User: The target is a bacterial peptidoglycan binding-like domain-containing protein.

Target sequence: MKEDGLAGEVTRAKLNNAYNTRSSAKVNNSWVARLQAACNAQGFSNQTVDGIAGKNTLAGCPTCRIGARGDITKLIQERLNNLGYDCGSVDGIFGGKTETAVKACQEAHELQADGVVGQNTWRVLLGL

Starting nanobody, numbered sequentially along the chain: QVQLAETGGGLVQPGGARTLSCAASESISSFNKMGWYRQAPGKPRELVAEIYKSGGTNYGDSLKGRFTISRDNAANTVNLQMNNLAPEDTALYYCNAFRIKDDPSDDYWGQGTQVTVSS

A model of the two together, with the target as the first chain:
């Protein structure tokens, strides 16, 4: 069973858009396609799996926090590592290292550093 | 503009059940997801449950099985059924709705409804 998600959103995502554009790690089309497929499989969306991150992809991304596990958590960990926020191993278990990496990412993008991957943090991960 | 109104709170005995309802000023199908959060005094707000337009659900830690979120399109409400309530569930319960726009996204909150579980 692949159930990811939990609460949290910071209202400052608009101010971070320029920062995301300057990120050294680009969004990988294969990674986006895997995310789209996982979100569809878990009932969070019904979107085309095309590897293009857009508003439909963002709208289907679940809230994830400590305690989450599954394919979407693996994808979060892969992307955070790719962006330079070390999660350790990509084990699909949202634990303390993943939470710390999320908080670091949030601080760097002027979001509330609550360790919760909500819609504003997903915008960062998707390069939006 | 979007207004969310919570009902169904009140005093309940331990082991009891309660249904919260959130009515929206727009069609609930217009939101990408809706959900319930709660905040007890002195504690951070935490996710209780959320439901996506496509039907997926997501629950806070240890709440799945006791709490169930559902959509009632005819009543235009999102409902939270809470079973086996305990004093630890005492909190102000907030309805939340999210709708993605090109840039930025929108997140809407109700004023909250109090659930108090007596000891």
């Amino acid at each position: 069973m692949k159930e990811d998600g939990l609460a949290g959103e910071v209202t400052r995502a608009k101010l971070n858009n320029a920062y995301n554009t300057r990120s050294s790690a680009k969004v990988n089309n294969s990674w986006v396609a895997r995310l789209q497929a996982a979100c569809n499989a878990q009932g969070f969306s019904n979107q085309t799996v095309d590897g293009i991150a857009g508003k439909n992809t963002l709208a289907g991304c679940p809230t994830c926090r400590i305690g989450a596990r599954g394919d979407i958590t693996k994808l979060i960990q892969e992307r955070l590592n790719n962006l330079g926020y070390d999660c350790g191993s990509v084990d699909g278990i949202f634990g303390g290292k993943t939470e710390t990496a999320v908080k670091a990412c949030q601080e760097a993008h002027e979001l509330q550093a609550d360790g919760v991957v909500g819609q504003n943090t997903w915008r960062v991960l998707l390069g939006l | 503009q979007v207004q969310l109104a919570e009902t169904g709170g009140g005093l309940v005995q331990p082991g009891g059940a309660r249904t919260l309802s959130c009515a929206a000023s727009e069609s609930i199908s217009s939101f990408n997801k809706m959900g319930w959060y709660r905040q007890a005094p002195g504690k951070p707000r935490e996710l209780v449950a959320e439901i996506y337009k496509s039907g997926g659900t997501n629950y806070g830690d240890s709440l799945k099985g006791r709490f169930t979120i559902s959509r009632d399109n005819a009543a235009n409400t999102v409902n939270l059924q809470m079973n086996n309530l305990a004093p630890e569930d005492t909190a102000l319960y907030y309805c939340n709705a999210f709708r993605i726009k090109d840039d930025p996204s929108d997140d809407y909150w109700g004023q909250g409804t109090q659930v108090t579980v007596s000891s």

Model: All structures and outcomes discussed here are computed predictions, unverified by measurement.

User: In the first trial, what is the predicted binding consequence of p.Lys33Tyr in the binder's CDR1?

Model: Decline. A flexible, positive side chain becomes a bulky aromatic one. Neither version can be placed reliably on the target, so contacts cannot explain the loss. The starting design remains the reference, meaning the best design so far.

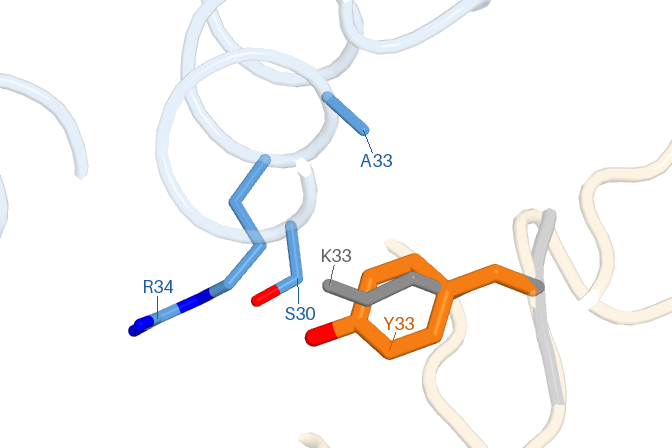
Binder substitution p.Lys33Tyr, with the old side chain in gray overlaid on the new pose, the new one in orange, and target Ser30, Ala33 and Arg34 in blue. These views use one predicted model apiece and draw its polar contacts as dashes; the text goes by what most predictions agree on, which may be fewer bonds.

User: Is p.Phe98Leu/p.Asp107Asn, in CDR3, expected to keep, gain or lose binding?

Model: It is likely to lose binding. The pair removes an aromatic ring and a negative charge, and neither substitution can be blamed individually. The binding mode stays uncertain.

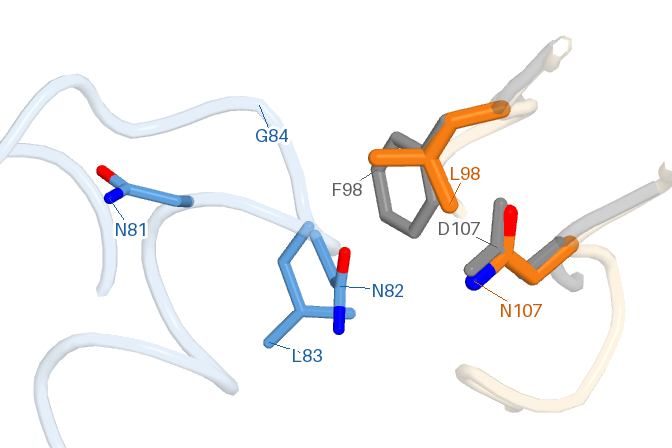
The p.Phe98Leu/p.Asp107Asn pose with the old binder overlaid, near target Asn81, Asn82, Leu83 and Gly84.

User: Does the nanobody bind better with p.Gly55Leu/p.Phe98Arg?

Model: No, it is predicted to bind worse. CDR2 trades a flexible glycine for leucine, while CDR3 trades a hydrophobic ring for a positive charge. Without a dependable pose before or after, the cause is unclear, and the reference stands.

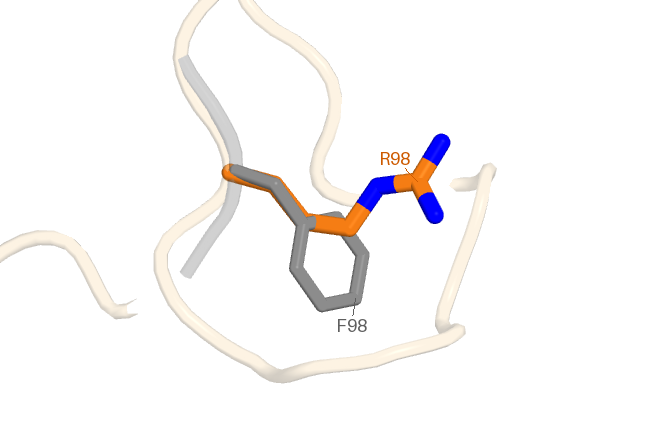
The p.Phe98Arg substitution, with the old binder overlaid on the new pose.

User: Does p.Lys101Ser, in CDR3, bring about stronger binding than the reference?

Model: Yes, stronger binding is predicted, and Ser101 is carried forward. The binder now adopts a credible pose, although the serine makes no lasting contact with the target. The benefit may come from removing lysine's length or charge from a loop that lies near target Lys55 and Arg123.

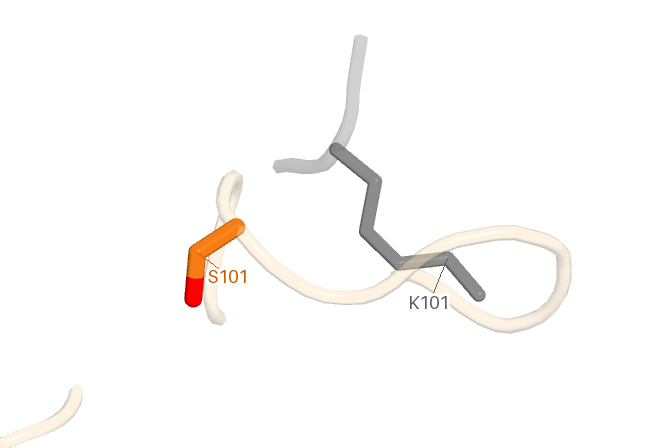
A close-up of binder substitution p.Lys101Ser.

User: Statement: p.Gly56Ile, in CDR2, would impair recognition of the target. True?

Model: True, predicted recognition is severely impaired. Binder Gly56 forms a backbone-to-backbone hydrogen bond with target Gly43, whereas the isoleucine variant has no reliable pose. A branched side chain probably obstructs that close approach or disfavors the backbone shape it needs.

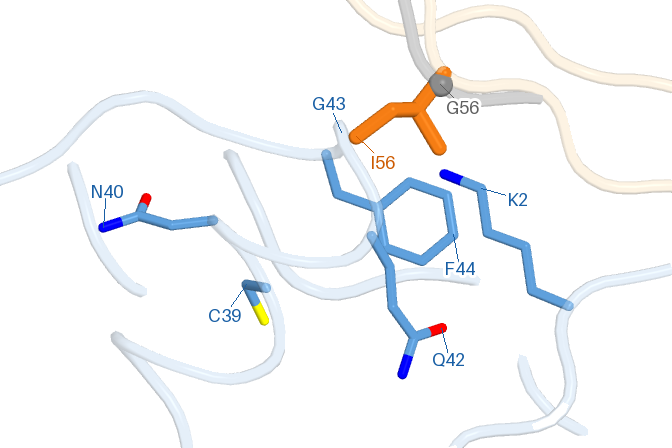
The p.Gly56Ile variant laid onto the reference pose, near target Gln42, Gly43 and Phe44.

User: Does p.Tyr52Phe, also in CDR2, improve complementarity at the interface?

Model: No, modelled binding worsens sharply. Binder Tyr52 rests against target Phe44 and Pro62, and with phenylalanine the placement becomes uncertain. Only the hydroxyl is removed, which suggests that it matters here, though these packing contacts do not show why.

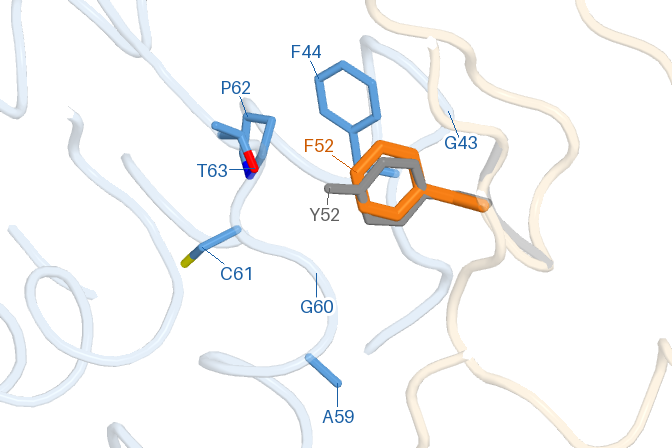
The p.Tyr52Phe variant laid onto the reference pose, beside target Phe44, Cys61 and Pro62.

User: What is the expected binding consequence of p.Ile100Phe in CDR3?

Model: Decline. The predicted loss is large. Binder Ile100 sits against target Lys55 and Ala59, and the phenylalanine variant finds no convincing pose. The rigid ring may be too big for this spot on the helix.

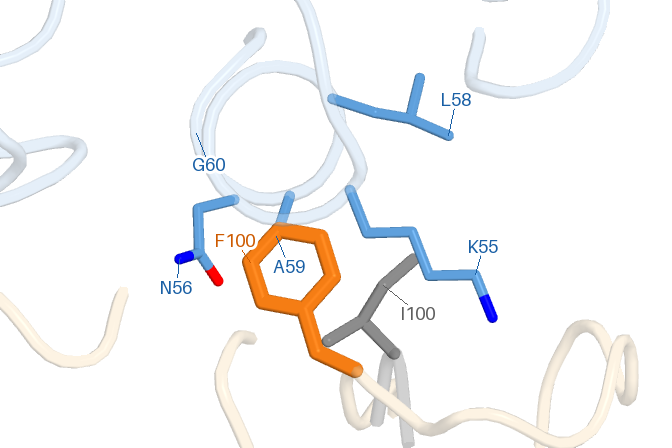
The p.Ile100Phe variant superimposed on the reference pose, near target Lys55, Leu58 and Ala59.

User: Should p.Tyr52Arg keep, gain or lose binding?

Model: It is likely to lose a great deal. Aromatic packing against target Phe44 and Pro62 gives way to an unresolved binding mode. A flexible, charged arginine is presumably a poor replacement for a ring on this nonpolar patch.

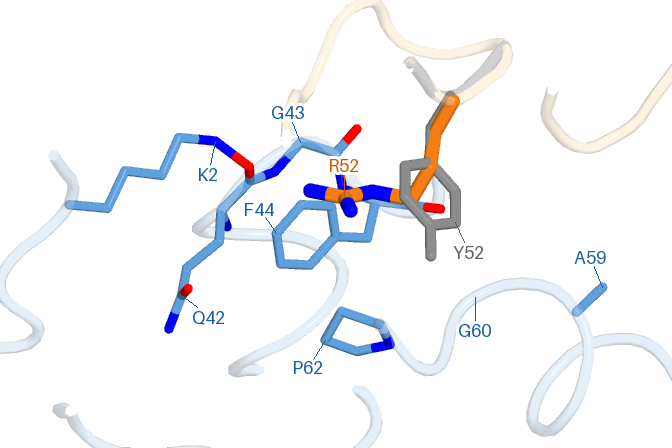
The p.Tyr52Arg variant laid onto the reference pose, near target Phe44, Gly60 and Pro62.

User: Does the nanobody bind better with p.Ile100Val?

Model: Yes, it is predicted to bind better, and Val100 joins Ser101 in the reference. Valine keeps isoleucine's contacts with target Lys55 and Ala59 while being one carbon smaller, which may let the binder settle more snugly. Consistent with that, binder Tyr52 now also touches target Gly60 and hydrogen-bonds to the backbone of target Cys61.

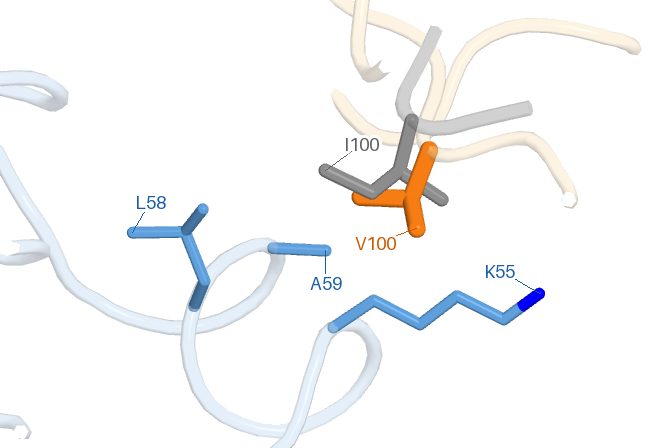
The p.Ile100Val substitution beside target Lys55, Leu58 and Ala59.

User: On this new reference, does p.Tyr52Phe bring about stronger binding?

Model: No, computed binding weakens greatly. The tyrosine lies against target Phe44, Gly60 and Pro62 and bonds to the Cys61 backbone. Phenylalanine has no hydroxyl for such a bond, which may contribute to the loss of a trustworthy pose in this setting.

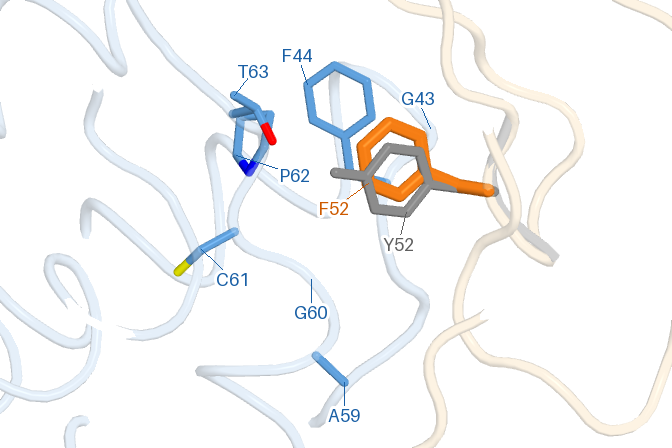
The p.Tyr52Phe variant superimposed on the reference pose, with target Phe44, Gly60, Cys61 and Pro62.

User: Statement: p.Tyr52Asn would impair recognition. True?

Model: True, recognition is expected to suffer badly, and the binder can no longer be placed with confidence. Asparagine can form hydrogen bonds, but it is probably too short to reach the backbone of target Cys61 or cover Phe44 and Pro62 as tyrosine does.

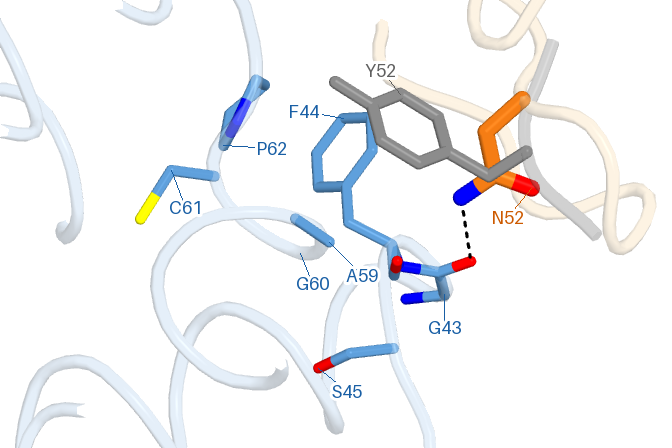
The p.Tyr52Asn substitution among target Phe44, Gly60, Cys61 and Pro62.

User: Does p.Ser105His, in CDR3, improve the fit to the target?

Model: Yes, in that predicted binding improves, so His105 is carried forward. Binder Ser105 only grazes target Leu58 and Arg123, and histidine has no persistent partner on the target. The contacts leave this gain unexplained.

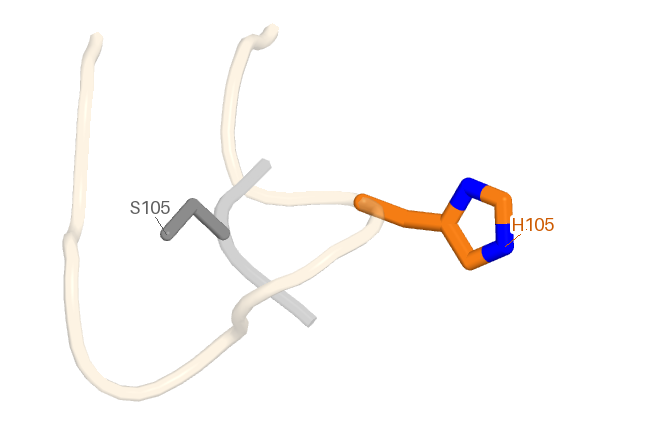
The p.Ser105His substitution, with the old binder overlaid on the new pose.

User: With His105 in the binder, what verdict describes the predicted effect of p.Tyr52Phe on binding?

Model: Decline. Again it is steep. Tyrosine still engages target Phe44, Gly60, Pro62 and the Cys61 backbone, and removing its hydroxyl again leaves the pose in doubt.

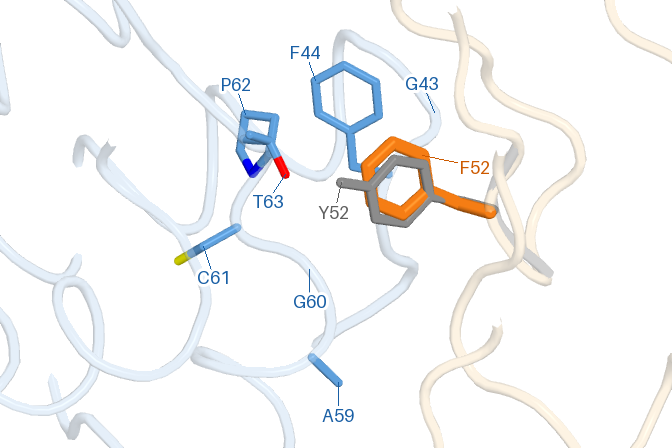
The p.Tyr52Phe variant laid onto the His105 reference pose, near target Phe44, Gly60, Cys61 and Pro62.

User: Is p.Tyr52Phe/p.Ser54Ala expected to keep, gain or lose binding?

Model: It is likely to gain binding by a wide margin, and both substitutions enter the reference. Binder Phe52 loses the hydrogen bond but nestles against target Phe44, Gly60, Cys61 and Pro62. Binder Ala54 touches target Ser45, as the serine did.

Because p.Tyr52Phe alone fares much worse on the same reference, Ala54 makes the difference when Phe52 is present. Perhaps a less polar CDR2 seats better, but the contacts do not establish that. Ala54 is not tried alone, so its effect alongside tyrosine is unknown.

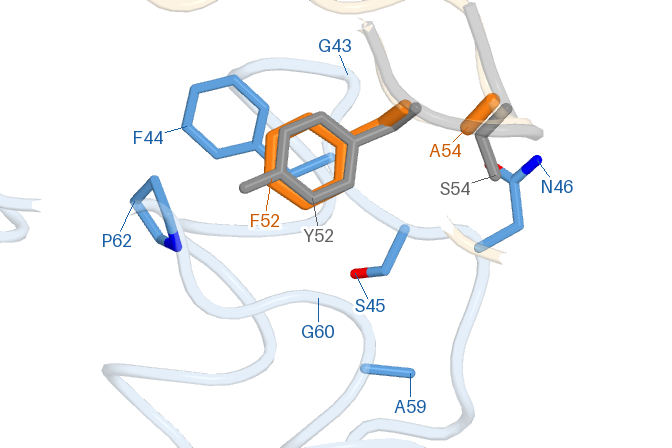
The p.Tyr52Phe/p.Ser54Ala pair beside target Phe44, Ser45, Gly60 and Pro62.

User: Does the nanobody bind better with p.Gly56Gln?

Model: No, it is predicted to bind far worse. The reference retains the backbone hydrogen bond between binder Gly56 and target Gly43, while the variant has no settled pose. Polar glutamine and nonpolar isoleucine both do badly, suggesting that glycine's small size or backbone freedom is what counts.

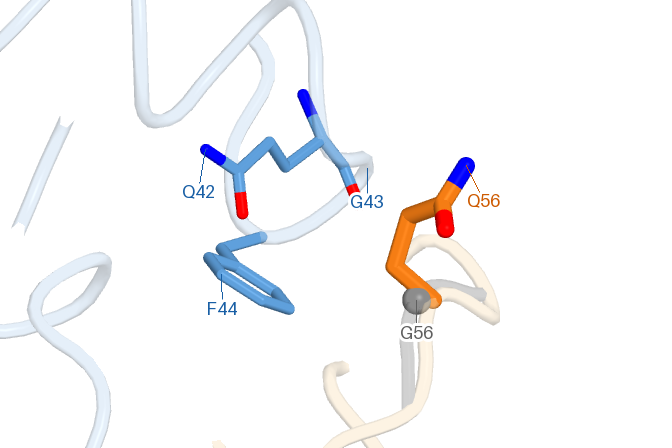
The p.Gly56Gln variant laid onto the reference pose, near target Gln42, Gly43 and Phe44.

User: Does p.Val100Phe bring about stronger binding than the reference?

Model: No, modelled binding weakens. Valine contacts target Lys55 and Ala59, whereas phenylalanine keeps Lys55, loses Ala59 and reaches Leu58 and Arg123. As with p.Ile100Phe, a compact side chain seems to suit the site better than a ring, so valine stays.

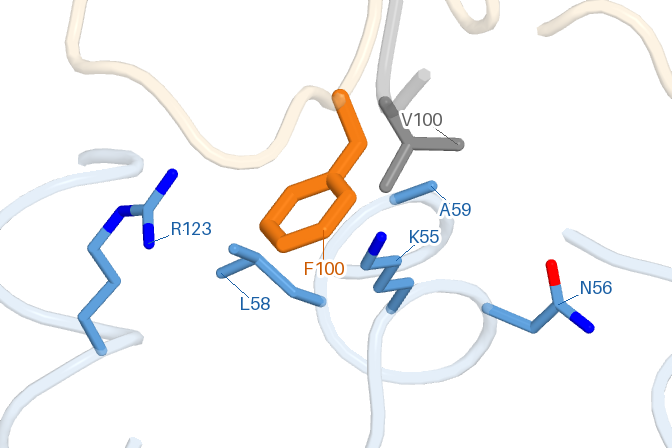
The p.Val100Phe substitution with target Lys55, Leu58, Ala59 and Arg123.

User: Statement: p.Asp106Lys, in CDR3, would impair recognition. True?

Model: True, recognition is predicted to be impaired. Binder Asp106 forms a salt bridge with target Arg123, while lysine holds no stable target contact. The loss plausibly comes from breaking that pairing and bringing like charges together. Aspartate is retained.

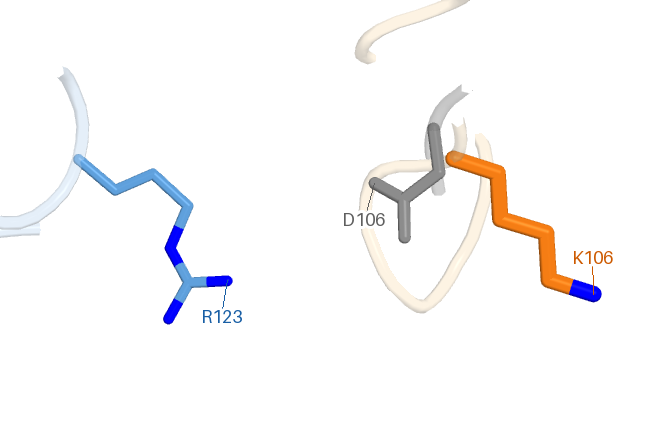
The p.Asp106Lys substitution near target Arg123.

User: Which design is best overall?

Model: It is p.Tyr52Phe/p.Ser54Ala/p.Ile100Val/p.Lys101Ser/p.Ser105His, which has a confidently modelled interface and is predicted to bind far better than the starting nanobody.

Its sequence is: QVQLAETGGGLVQPGGARTLSCAASESISSFNKMGWYRQAPGKPRELVAEIFKAGGTNYGDSLKGRFTISRDNAANTVNLQMNNLAPEDTALYYCNAFRVSDDPHDDYWGQGTQVTVSS

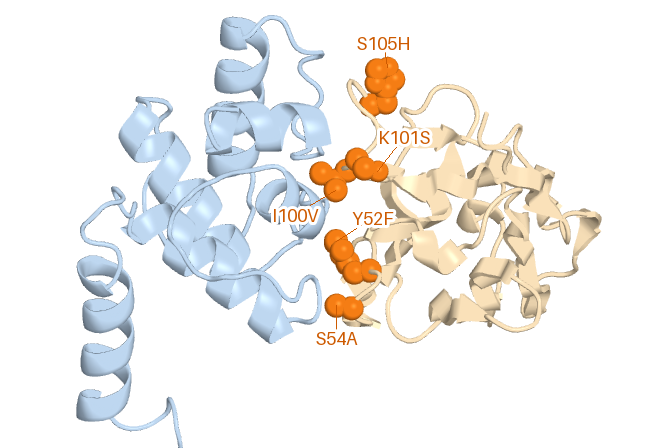
The whole final complex, with the target in pale blue, the binder in pale orange and the side chains that differ from the start as orange spheres.

User: What does this target want from a binder?

Model: In CDR2, the predictions favor an aromatic ring at binder position 52 against target Phe44 and Gly60 through Pro62, best as phenylalanine paired with binder Ala54. They also favor glycine at 56 for the backbone bond to target Gly43. In CDR3, they favor compact valine at 100 against target Lys55 and Ala59, and a negative charge at 106 facing target Arg123. Binder Ser101 and His105 are preferred despite lacking steady contacts.

Other contacts in the final model are less well tested. Binder Tyr37, Glu50 and Asn58 hydrogen-bond to target Thr63, with binder Leu47 packed against it. Binder Lys33 bonds to the backbone of target Cys61, binder Asn32 meets target Ala59, and binder Phe98 covers target Leu58 and Gln119.

The predictions disfavor adding bulk at binder position 56, a ring at 100, lysine at 101 or 106, and arginine or asparagine at 52. They also disfavor Phe52 while the binder keeps Ser54, so those two positions are best judged together.